Client: My target is component II of a bacterial aminodeoxychorismate/anthranilate synthase. Which site does the binder face?

Consultant: A mixed surface of helices, strands and loops. All structures and outcomes here are computed, so read every binding effect as a prediction rather than a measurement.

Client: The target sequence is: MIVLIDNYDSFLHNLARYFRRLGEEVCVRRNDADDLMHVVEKSGAVVISPGPCDPDAAGSCLQVVREFANTKPMLGVCLGHQVICQAFGGKIVRAGQPMHGRSSQVDLDSSRLFAGISTPQLFARYHSLVCAQDSLPDILRVTARSTIDDEIMAVEHTELPIFGVQFHPESVLSQSGYQLLANFLSAAKLGDSTKEAACSDLPESDLTAEANREFFERKSCSHYDANRRPPDPAVFLPRGNAGR

My starting binder, a helical miniprotein, is: MSKEERDVEVDKFVRNAMQLMVENILDYGRVVEENEELSEEEKREKFREFARGQLREMIQLVKQMLEDENLTEDYKGFLREALEFLKRLYEAL

The first design combines V8A and A17G in helix 1 with L89Q in helix 3. Val8 has no steady contact, Ala17 rests on target Val172, and Leu89 on target Pro233 and Phe236. Which is predicted to bind more tightly, this variant or the start?

Consultant: The variant, which becomes the running best. Ala8 stays clear, Gly17 only grazes Val172, and Gln89 keeps just Phe236. The binder shifts, bringing its Gln60 against target Leu173 while Leu20, Leu26 and Phe85 lose contacts. Repositioning may help, but no single mutation can take the credit.

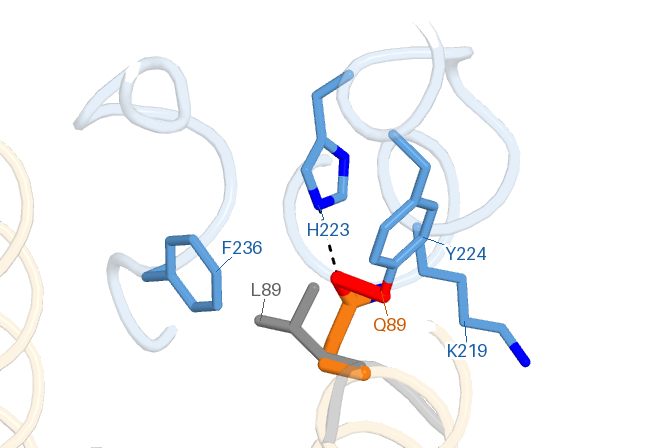
L89Q near target Tyr224 and Phe236, with the old binder overlaid on the new pose; the old side chain is gray, the new orange and target residues blue. Only one of the repeated predictions is pictured each time, with dashes for its possible hydrogen bonds; only those that persist from model to model count as bonds in the text.

Client: Leu61 in helix 2 lies against target Leu173, while Glu81 in helix 3 has no regular partner. Would predicted binding be better or worse after L61A and E81A?

Consultant: Worse, so both are dropped. Ala61 still meets Leu173 and Ala81 stays free. Binder Gln60 loses Leu173, though Val31 reaches target His13. Alanine probably covers the hydrophobic Leu173 less well, but E81A could contribute.

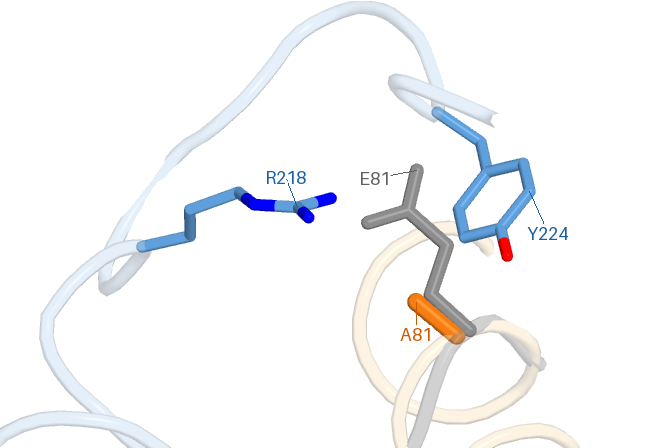
E81A near target Arg218 and Tyr224, with the old binder overlaid on the new pose.

Client: Gln60 in helix 2 also touches target Leu173. Is Q60F predicted to strengthen or weaken binding?

Consultant: Neither, and the running best stands. Phe60 settles against target Gly101 instead, apparently trading one contact for another.

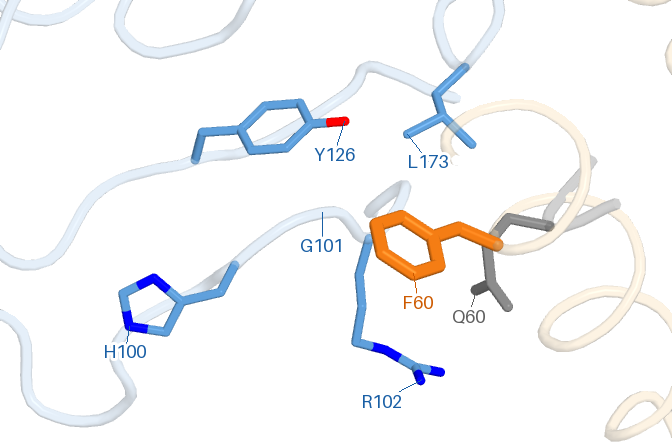
Q60F near target Gly101, Arg102 and Leu173.

Client: In helix 2, Phe47 now has no stable contact, Phe50 touches target Phe11, and Glu57 hydrogen-bonds to target Tyr126 and Ser171 while leaning on Val172. True or false: F47L, F50A and E57D together would cost predicted binding.

Consultant: True, heavily, so none is kept. No reliable bound arrangement emerges. Aspartate may be too short for glutamate's hydrogen bonds, and alanine gives up aromatic packing, but the effects can't be separated.

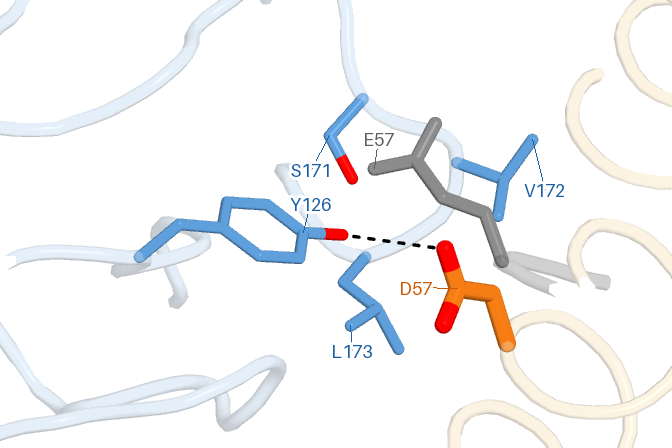
E57D near target Tyr126, Ser171 and Val172.

Client: Asp11 and Glu33 in helix 1 make no lasting target contact. Do D11Y and E33D push predicted affinity up or down?

Consultant: Neither direction, it seems, so they aren't adopted. Tyr11 finds no partner and Asp33 merely brushes target Arg229, which probably leaves them little influence.

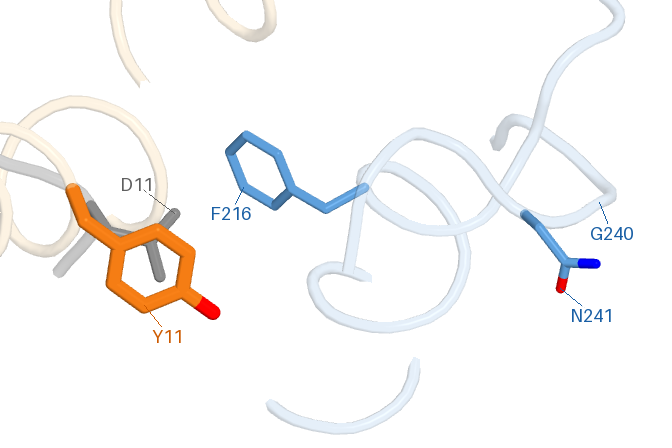
D11Y near target Phe216, Gly240 and Asn241.

Client: Leu26 in helix 1 currently has no steady partner. Compare L26F with the running best: which binds more tightly in the models?

Consultant: The running best, which stays. Phe26 reaches target Pro238, and binder Asn24 and Gln54 pick up target Asn14 as the pose moves. Those added contacts don't explain the loss.

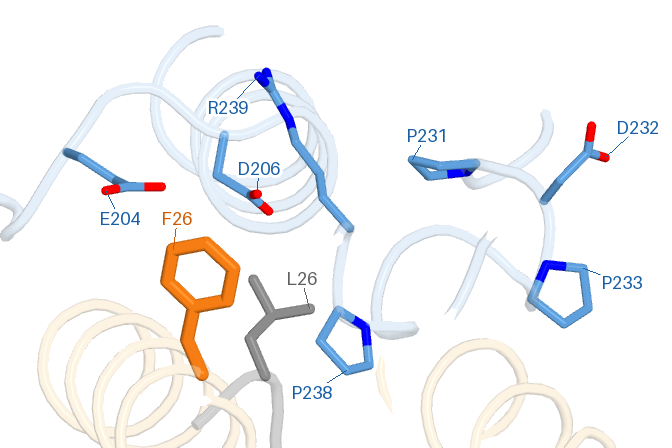
L26F near target Pro231, Pro233 and Pro238.

Client: Gln89 sits against target Phe236. Would predicted binding be better or worse after reverting it with Q89L?

Consultant: It should be similar, so Gln89 remains. Leucine recovers target Pro233 alongside Phe236 without benefit. That suggests the first design's gain owed more to V8A, A17G or both.

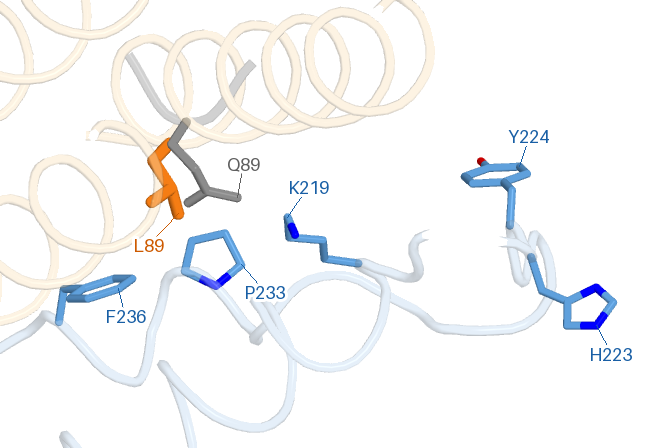
Q89L near target Pro233 and Phe236.

Client: Leu61 contacts target Leu173, and Phe85 in helix 3 skims target Phe236. Are L61N and F85W together predicted to strengthen or weaken binding?

Consultant: To weaken it sharply, leaving no dependable pose, so both are discarded. Polar asparagine may suit Leu173 poorly, or tryptophan may crowd its neighbours.

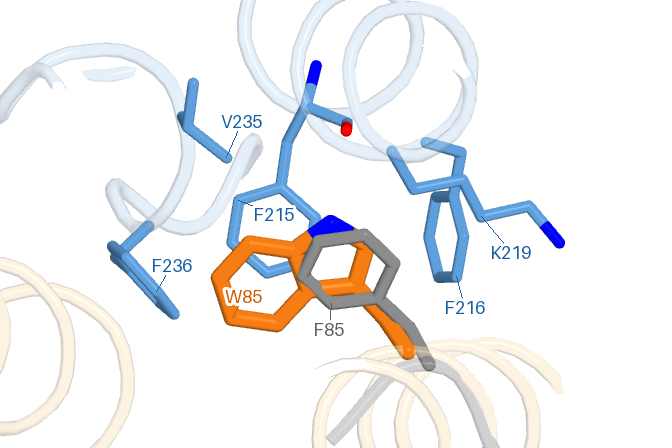
F85W near target Phe215, Phe216 and Phe236, with the variant overlaid on the earlier pose.

Client: Met58 in helix 2 just grazes target Val172, and Asp74 in helix 3 has no consistent contact. True or false: M58G with D74E would cost predicted binding.

Consultant: False; the predicted gain is large, making this the running best. Gly58 still only grazes Val172 and Glu74 stays free, but the binder resettles with its Asn24 against target Asn14. Removing methionine's bulk might let helix 2 seat better, though the contacts explain little and neither mutation is isolated.

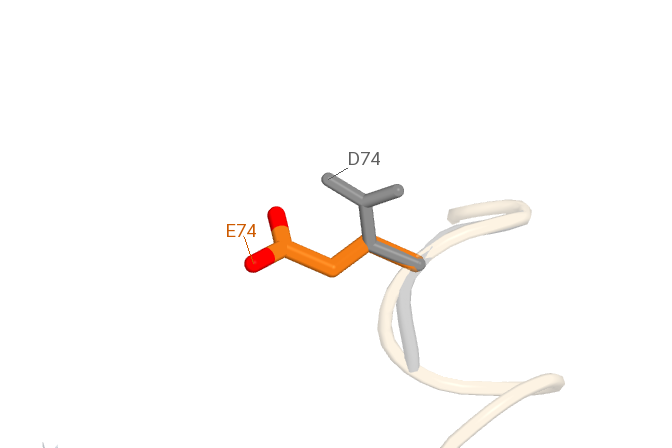
D74E with the old binder overlaid on the new pose and no target residue close enough to draw.

Client: In helix 1, Phe13 lies across target Leu122, Leu173, Ser174 and Gln175, while Asp11 and Asn16 lack steady contacts. What's your view on whether D11Q, F13Q and N16L move predicted affinity up or down?

Consultant: Neither way, so the running best holds. Gln13 keeps only Gln175, now with a hydrogen bond, and Leu16 stays clear. Binder Gln11, Tyr75 and Phe78 reach the target's Leu237–Pro238 stretch, and Gln64 gains a hydrogen bond to target Ser103. Gains may offset losses, or the phenyl ring may be dispensable.

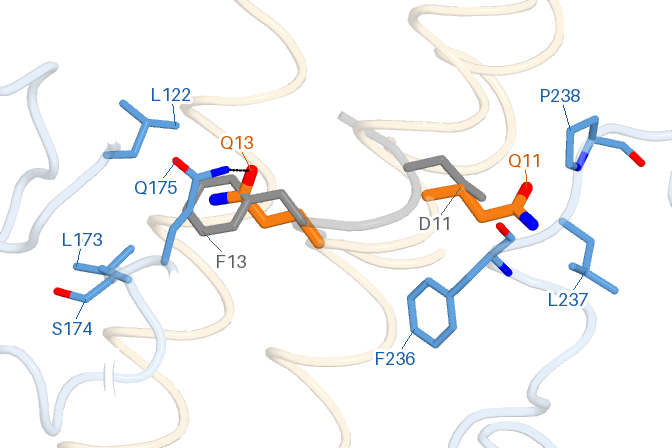
F13Q and D11Q near target Leu122, Gln175, Leu237 and Pro238.

Client: Next are R44H, E57S and L61I in helix 2. Arg44 has no regular partner, Glu57 bonds to target Tyr126 and Ser171 and touches Val172 and Leu173, and Leu61 meets Leu173. Does this variant or the running best have the tighter predicted binding?

Consultant: The running best, by far, and it stays. The variant has no trustworthy pose. Serine probably can't span glutamate's distance, and branched isoleucine may fit differently, but the blame can't be apportioned.

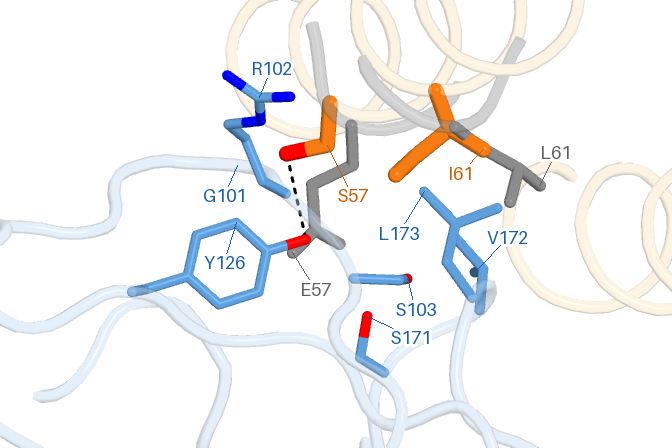
E57S and L61I near target Tyr126, Ser171, Val172 and Leu173.

Client: Binder Phe13 still covers target Leu122 and Leu173 through Gln175. Would predicted binding be better or worse after F13H alone?

Consultant: Better, so it joins the running best. Binder His13 touches only Gln175. As the pose adjusts, binder Gln64 gains a hydrogen bond to target Ser103 and Glu57 leaves target Leu173. That same bond appeared in the glutamine design, so a smaller, polar residue here may help the binder seat.

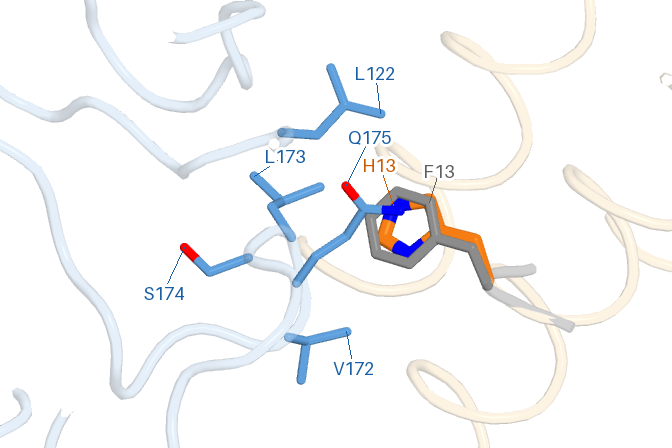
F13H near target Leu122, Leu173, Ser174 and Gln175.

Client: Neither Phe47 in helix 2 nor Ala82 in helix 3 holds a steady contact now. Are F47M and A82Y predicted to strengthen or weaken binding?

Consultant: To weaken it greatly, so neither is retained. Met47 reaches target Pro238, and Tyr82 meets target Phe215 and Phe216. The contacts don't account for the drop; the binder's own packing may be disturbed.

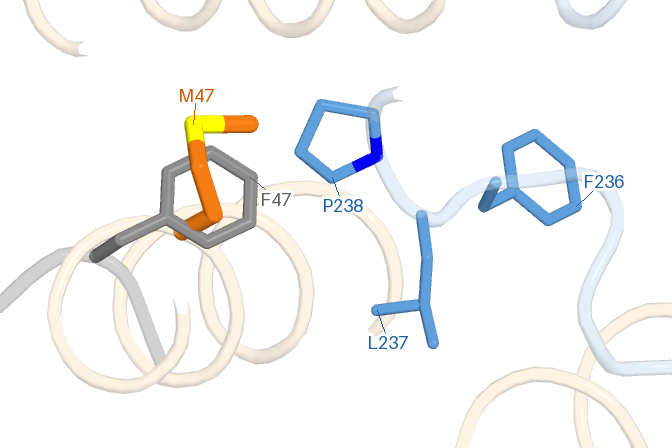
F47M near target Phe236, Leu237 and Pro238.

Client: Glu57 hydrogen-bonds to target Tyr126, Ser171 and the backbone of Val172, against which it also rests. True or false: E57L would cost predicted binding.

Consultant: True, and the loss is large, so glutamate stays. Leu57 touches Tyr126 and Val172, but its side chain cannot hydrogen-bond. This single mutation, together with the aspartate and serine designs, suggests the position needs both reach and hydrogen-bond acceptors.

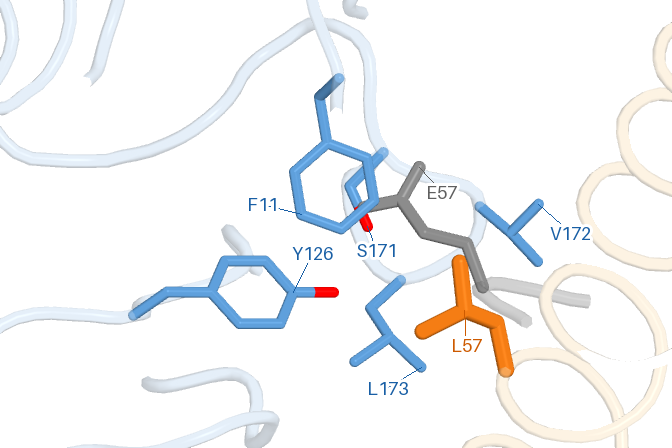
E57L near target Tyr126, Ser171 and Val172.

Client: Glu81, Leu86 and Ala92 in helix 3 have no stable target contacts. Would you expect E81I, L86Y and A92Y to push affinity up or down?

Consultant: Far down in the prediction, so they are left out. Ile81 reaches target Phe236, Tyr86 reaches Pro231 and Tyr92 reaches Arg228. The added bulk may pull the binder into a poorer position, though these contacts don't establish that.

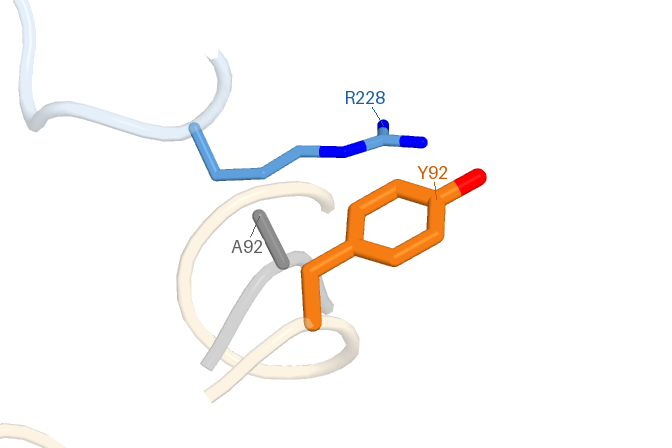
A92Y near target Arg228, with the old binder overlaid on the new pose.

Client: Which design is best overall?

Consultant: The one carrying V8A, F13H, A17G, M58G, D74E and L89Q. It is predicted to bind far better than the start, with a confidently modelled interface. Its sequence is: MSKEERDAEVDKHVRNGMQLMVENILDYGRVVEENEELSEEEKREKFREFARGQLREGIQLVKQMLEDENLTEEYKGFLREALEFLKRQYEAL

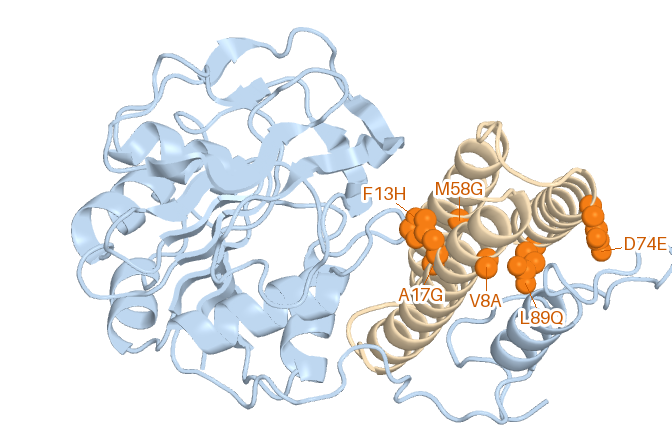
The final complex, with the target pale blue, the binder pale orange and side chains that differ from the start as orange spheres.

Client: What does this target want from a binder?

Consultant: The predictions favor an interface carried by helices 1 and 2. Binder position 57 has the clearest requirement: glutamate, hydrogen-bonding to target Tyr126, Ser171 and the Val172 backbone. Nonpolar Met21, Leu61 and Met65 cover target Val172, Leu173 and Leu122 respectively, and every design replacing Leu61 fares worse, though always with other mutations. Binder Gln64 bonds to target Ser103, and Glu67 forms a salt bridge with target Arg102.

Along helix 1, acidic Glu23 pairs with target Arg21, Asn24 bonds to target Arg17, and Asp27 bonds to target His13, which binder Tyr28 and Phe50 also touch. Binder Leu20 and Val22 rest on target Tyr178 and Phe236. These roles come from the modelled contacts rather than individual mutations.

The predictions also favor histidine over phenylalanine at binder position 13, and the combinations that put glycine at 17 and 58. They argue against shortening Glu57 or making it hydrophobic, and against adding aromatic bulk at position 26 or along helix 3, where new contacts with the target's C-terminal region come with weaker predicted binding.